Biochemist: The target is a polyketide cyclase from Actinomycetospora: MKESISIAAPVSTVVGVVSDLENPDRWANEAKAAEVQAHDADGRPSSIKVTLGAVGFRTTATYEVAYTDSSVTLTCSGDGGRLIRSSVITYEAAESGEGTELTMTSTMEVTVPVPEWGLERAMTRSARKNLESVRKDAEGAGGS

The starting binder is a nanobody, numbered sequentially: EVQLVESGGGLVQAGGSLRLSCVASGITLDGYLNAWYRQPPGNERDWVATILDGLTKYADSVKGRFTVSRDNAKNTLYLQMNSLEPEDTATYYCWDAYYDIWGQGTLVTVSS

Modelled complex:
């Protein structure tokens, strides 16, 4: 899936919100629990074990995290628990007028046969809720 | 306290129909991935059907004959099985992916 939202905040603020993997419950309602497993050389989380409950199932998966100045990418390729075979989540921020356009993309393969359109719709709904929470935190209504 | 309980199994002649029920307690099925599996005698448990977000998917061996549905008011998952064949003989299990729980199973025997 791919979803976007306009945010009235600078790119650096928006990237800061989605980079906060120490406290993901502030901006990612579907992360039920999170534990940082490792940090990179800059002290940012580079591996996180997260319990997800967003798309009709619950599982605990380990994501590797990579950062750029404008993006955060989370990749699960080995430890998706019982239900995730692979997953890639990307948040990409771009300047848009006086604010930011934040785009979330997500792909997921699961171990149980699922109706692909049903999974896609569930992921889209979850992404829209997540993007709204990021906007709320970045614009300062929930976080300042 | 979280349970899934299957019922509706029994002995039926080939060509007949049965409707299986899976009643959930301690959880709400609405919004979650649910599935039916079956274990033929002496074999492993095989996937039969999935329901997610109102959409369904079926194993090729049952497509067109079986229908999975959910009644959210009764918190019950159903499997309607039509045009039954002896190869459908198995213990049928329901599964909820959010809680990772299985029912105890209900036996379906299809005689020739």
């Amino acid at each position: 899936m791919k979803e976007s939202i306009s945010i009235a905040a600078p790119v650096s603020t928006v990237v800061g919100v989605v980079s906060d993997l120490e406290n993901p419950d502030r901006w990612a309602n579907e992360a039920k629990a999170a534990e940082v497993q490792a940090h990179d050389a800059d002290g940012r989380p580079s591996s996180i074990k997260v319990t997800l409950g967003a798309v009709g199932f619950r599982t605990t998966a380990t994501y590797e995290v990579a950062y750029t100045d404008s993006s955060v990418t989370l990749t699960c390729s080995g430890d998706g628990g019982r239900l995730i075979r692979s997953s890639v989540i990307t948040y990409e921020a771009a300047e848009s007028g006086e604010g930011t356009e934040l785009t979330m993309t997500s792909t997921m393969e699961v171990t149980v046969p699922v109706p692909e359109w049903g999974l896609e719709r569930a992921m889209t709904r979850s992404a829209r809720k997540n993007l709204e929470s990021v906007r709320k935190d970045a614009e300062g209504a929930g976080g300042s | 306290e979280v349970q899934l309980v299957e019922s509706g199994g029994g002995l039926v002649q080939a060509g007949g129909s049965l409707r299986l029920s899976c009643v959930a307690s301690g959880i709400t099925l609405d919004g979650y991935l649910n599935a039916w599996y079956r274990q033929p005698p002496g074999n492993e448990r095989d996937w039969v059907a999935t329901i997610l977000d109102g959409l369904t998917k079926y194993a090729d061996s049952v497509k067109g004959r079986f229908t999975v549905s959910r009644d959210n008011a009764k918190n019950t998952l159903y499997l309607q099985m039509n045009s039954l064949e002896p190869e459908d003989t198995a213990t049928y299990y329901c599964w909820d992916a959010y809680y990772d729980i299985w029912g105890q199973g209900t036996l379906v025997t299809v005689s020739s």

Where does it sit?

Structural biologist: Against the target's loops around Gly53–Arg58, Arg82–Leu83 and Val112–Pro115, and its helix around Trp117–Ala122. Every structure and binding change here is computed, and none is confirmed by measurement.

Biochemist: The nanobody's CDR2 Leu52 rests on target Pro115, Gly118 and Leu119, and its CDR3 Asp100 forms a salt bridge with target Arg82. Does L52F with D100G weaken binding?

Structural biologist: Yes, the prediction is much weaker, with no reliable pose. Crowding by the ring or the lost charge pair could be responsible.

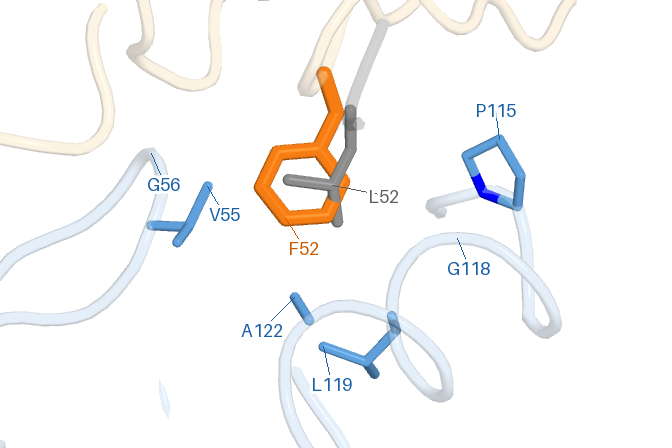
L52F near target Pro115, Gly118 and Leu119, with the old side chain gray, the new one orange and target residues blue throughout the close-ups. Here and below, any dashes link polar atoms that lie close in one sampled model; some don't hold up in repeat predictions, and the text doesn't count them.

Biochemist: Gly31, in CDR1, grazes target Gly56. Before I order G31T with L52E, does the pair hurt?

Structural biologist: Yes, predicted binding suffers badly, and no convincing complex forms. A charge probably suits Leu52's nonpolar surroundings poorly, though Thr31 may contribute.

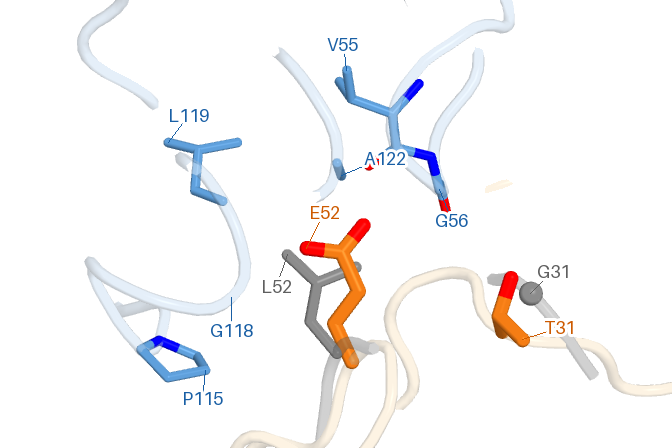
L52E and G31T overlaid on the lead's pose, near target Gly56, Pro115 and Leu119.

Biochemist: CDR2's Lys57 lies along target Pro113–Pro115 and pairs with target Glu116. True or false: K57R strengthens binding.

Structural biologist: False; modelled binding is far weaker and the pose uncertain. Arginine keeps the charge, and the contacts offer no explanation.

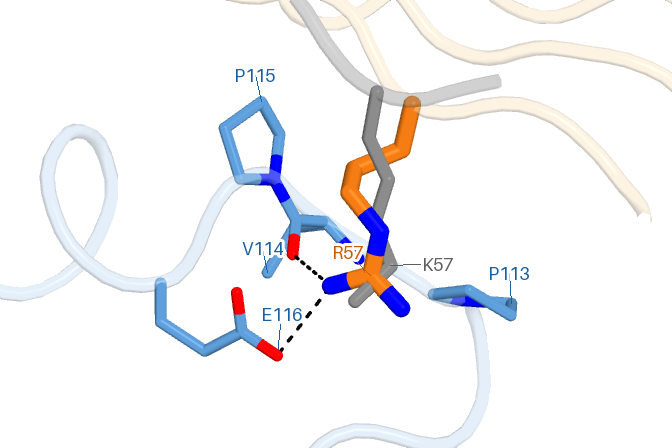
K57R beside target Pro113, Val114, Pro115 and Glu116.

Biochemist: CDR1's Tyr32 leans on target Gly56, and CDR3's Tyr98 on target Gly53, Phe57 and Arg58. Would Y32M with Y98F gain or lose affinity?

Structural biologist: It is likely to lose. Met32 only brushes target Gly56, and Phe98 gives up target Gly53. Either reduction in packing might matter.

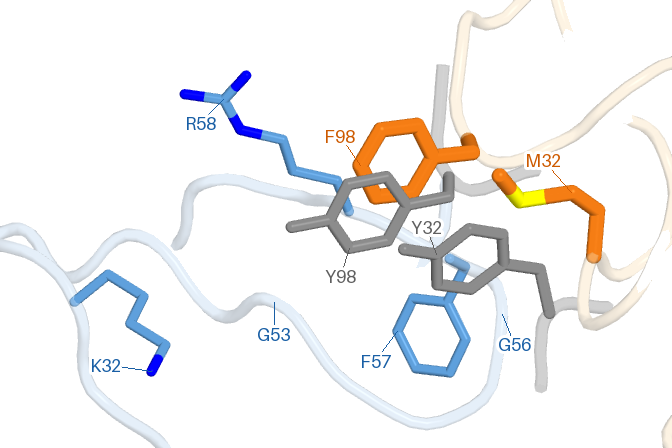
Y98F and Y32M near target Gly53, Gly56, Phe57 and Arg58.

Biochemist: Classify Y32F with L52V, replacing the residues against target Gly56 and the helix.

Structural biologist: Strongly affinity-reducing in the prediction, without a dependable pose. Valine may be too short to fill leucine's place, but neither mutation is isolated.

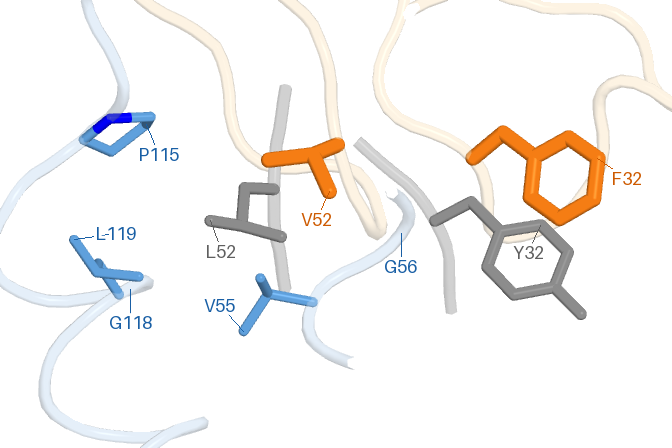
L52V and Y32F near target Gly56, Pro115 and Leu119.

Biochemist: In CDR2, Asp53 makes salt bridges with target Arg121 and Arg125, plus a backbone hydrogen bond to Arg121. Leu55 covers target Pro115, Trp117 and Gly118. Does D53G with L55G weaken binding?

Structural biologist: No, it is predicted to be stronger and becomes the current lead. Both glycines merely skim the target and Lys57 loses its salt bridge, but Leu52 gains target Val114. Perhaps the trimmed loop settles more comfortably, and exposed charge pairs were worth little.

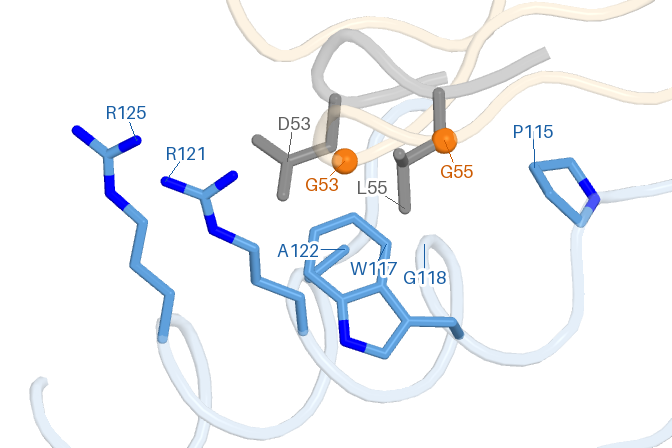
L55G and D53G near target Pro115, Trp117, Arg121 and Arg125.

Biochemist: CDR3's Trp95 sits against target Leu83 and Val112, and Tyr98 against target Phe57 and Arg58. Does W95F with Y98R hurt?

Structural biologist: Yes, severely, by the prediction. Phe95 loses both hydrophobic partners, and Arg98 brings positive charge close to target Arg58. Both look costly, despite a new backbone hydrogen bond from Ala97 to that arginine.

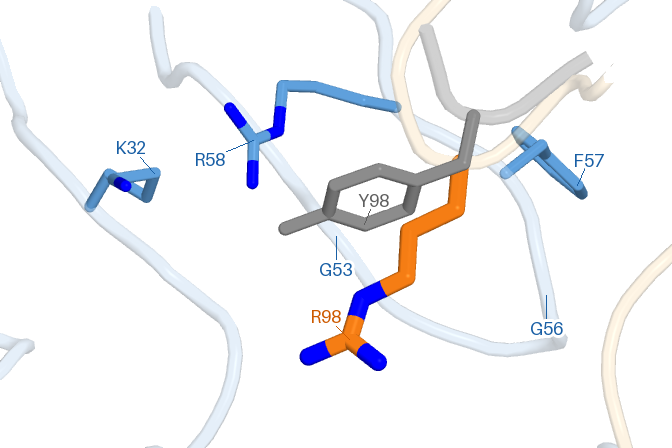
Y98R near target Lys32, Phe57 and Arg58.

Biochemist: True or false: Y32G alone, removing the ring against target Gly56, strengthens binding.

Structural biologist: True, computed binding improves, and this is now the current lead. Gly32 hardly touches target Gly56, but neighbouring Leu33 now nestles against it. Removing the ring may let CDR1 fit more closely.

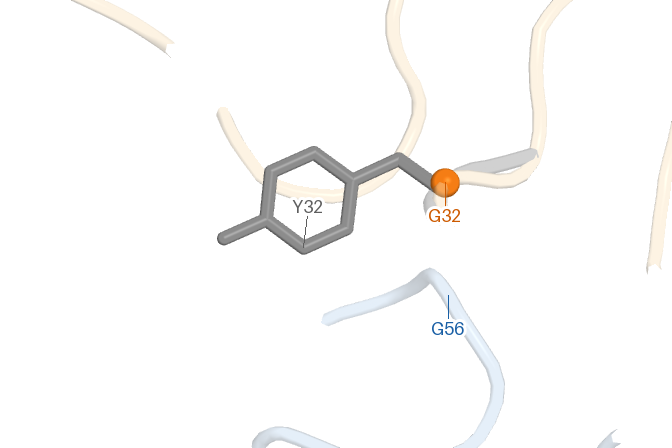
Y32G beside target Gly56.

Biochemist: Leu52 now contacts target Val114, Pro115, Gly118, Leu119 and Ala122, while Gly32 skims target Gly56. Gain or loss for G32Y with L52W?

Structural biologist: A large predicted loss, with no trustworthy pose. It undoes a favorable mutation, and tryptophan may also crowd the helix.

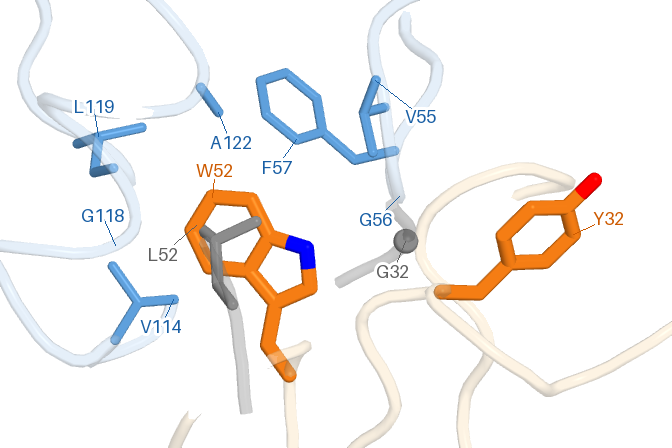
L52W and G32Y near target Gly56, Val114, Leu119 and Ala122.

Biochemist: Gly55 lightly touches target Pro115, Trp117 and Gly118. How would you classify G55S with G32Y?

Structural biologist: Affinity-reducing, as modelled. Tyr32 contacts target Gly56 and Ser55 target Pro115, but Leu33 loses its packing on target Gly56, and Thr50 and Leu52 theirs on target Val114. The added side chains may hold their neighbours away.

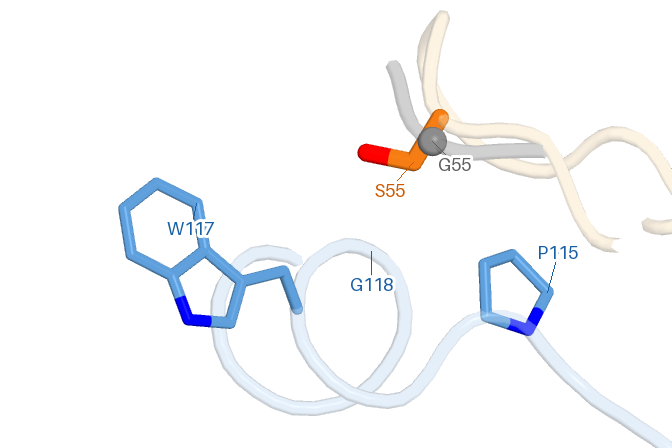
G55S near target Pro115, Trp117 and Gly118.

Biochemist: Lys57 still lines target Pro113–Pro115, and Tyr98 target Gly53, Phe57 and Arg58. Does K57R with Y98S weaken binding?

Structural biologist: Yes, it is predicted weaker. Arg57 keeps those contacts and hydrogen-bonds to the backbone of target Val114, but Ser98 scarcely reaches its loop, and Leu33 loses packing on target Gly56. Serine may be too small, though K57R also fared poorly alone.

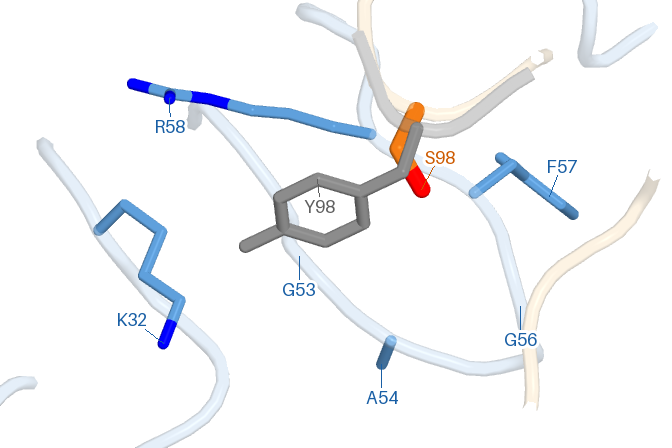
Y98S near target Gly56, Phe57 and Arg58.

Biochemist: Gly32 and CDR2's Thr56 just graze target Gly56 and Pro115, respectively. Does G32N with T56V hurt?

Structural biologist: No, it is expected to help, and it becomes the current lead. Both positions remain peripheral. Tyr98 gains target Gly56, while Leu33 loses packing on target Gly56 and Val114. These shifts don't clearly explain the gain, and neither mutation can take the credit.

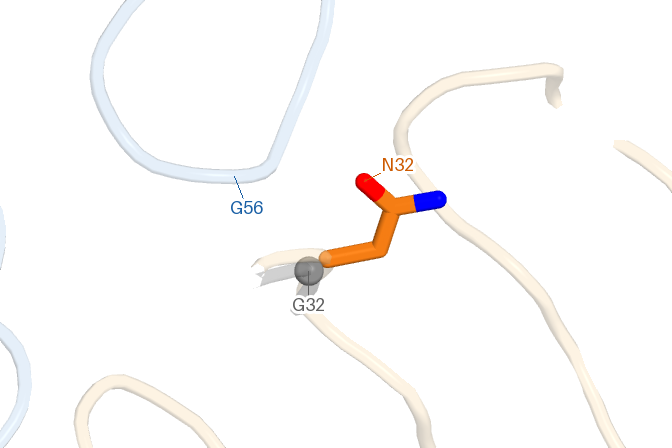
G32N beside target Gly56.

Biochemist: Leu33 shares a backbone hydrogen bond with target Gly56. CDR2's Thr50 hydrogen-bonds to the backbone of target Pro113 and touches target Val114 and Pro115. True or false: L33A with T50A strengthens binding.

Structural biologist: False; predicted binding falls sharply. Ala33 keeps its bond and, like Leu52, gains target Phe57. Ala50 loses its bond and most packing, and Lys57 slips off target Pro113. I suspect the missing threonine, though leucine's removal may also count.

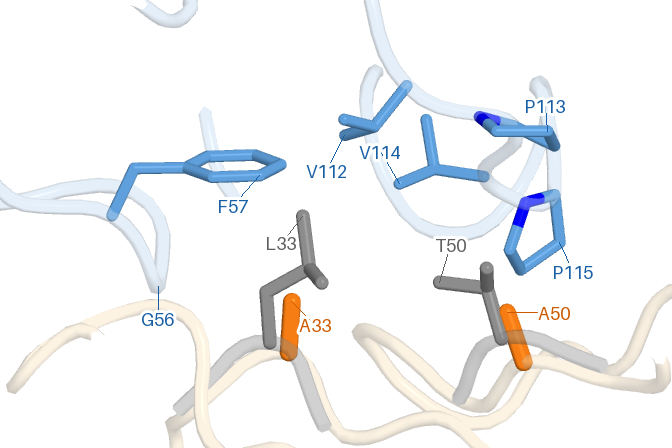
T50A and L33A near target Gly56, Phe57 and Val112–Pro115.

Biochemist: Leu52 meets target Val114, Pro115 and Leu119, and the nanobody's Gly53 now has a backbone hydrogen bond to target Arg121. Gain or loss for L52W with G53D?

Structural biologist: A large loss is expected. Trp52 reaches target Val55, hydrogen-bonding to its backbone, and Leu33 and Lys57 gain contacts. However, Asp53 has no stable partner, and Thr50 loses its packing on target Val114 and Pro115. The bulky ring may displace CDR2.

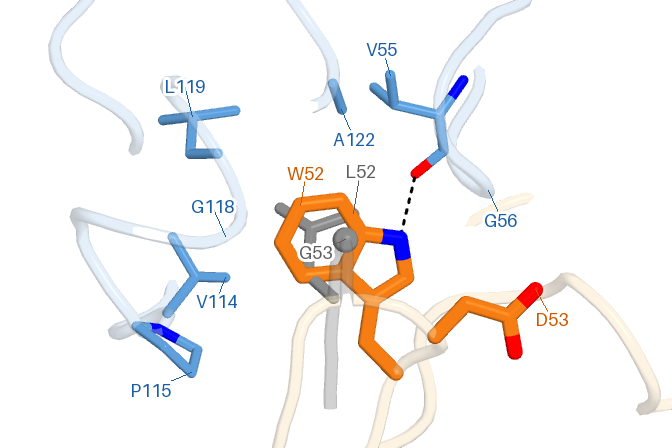
L52W and G53D near target Val55, Val114, Pro115 and Leu119.

Biochemist: Tyr98 covers target Gly53, Gly56, Phe57 and Arg58. Classify Y98L.

Structural biologist: Neutral in the prediction, so the current lead stays. Leucine keeps the same partners, suggesting that nonpolar bulk matters more than the ring or hydroxyl.

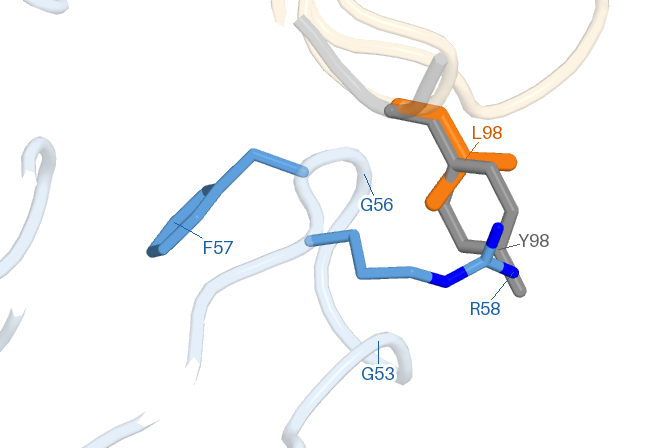
Y98L against target Gly53, Gly56, Phe57 and Arg58.

Biochemist: Which candidate is best overall?

Structural biologist: The one carrying Y32N, D53G, L55G and T56V, predicted to bind far better than the start, with a confidently modelled interface: EVQLVESGGGLVQAGGSLRLSCVASGITLDGNLNAWYRQPPGNERDWVATILGGGVKYADSVKGRFTVSRDNAKNTLYLQMNSLEPEDTATYYCWDAYYDIWGQGTLVTVSS

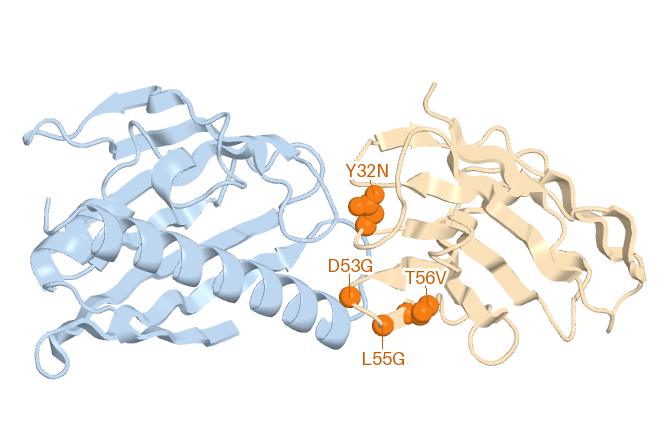
The final complex, with the target pale blue, the binder pale orange and side chains that differ from the start as orange spheres.

Biochemist: What does this target want from a binder?

Structural biologist: The predictions favor close packing and hydrogen bonds involving backbone. Along the target's Val112–Pro115 loop, they favor the nanobody's Trp47, Thr50, Leu52 and Lys57, with threonine supplying a hydrogen bond and leucine also reaching target Leu119. Trp95 covers target Leu83 and Val112, and Asp100 pairs with target Arg82. The target's Gly53–Arg58 loop takes Leu33's backbone, Ala97 and a substantial, largely nonpolar residue at binder position 98, either tyrosine or leucine.

They also favor a compact residue at binder position 32 and glycines at 53 and 55. They argue against replacing Leu52, using arginine at 57, or putting a tiny or positive side chain at 98. Most of that evidence comes from paired mutations, so individual preferences remain inferences.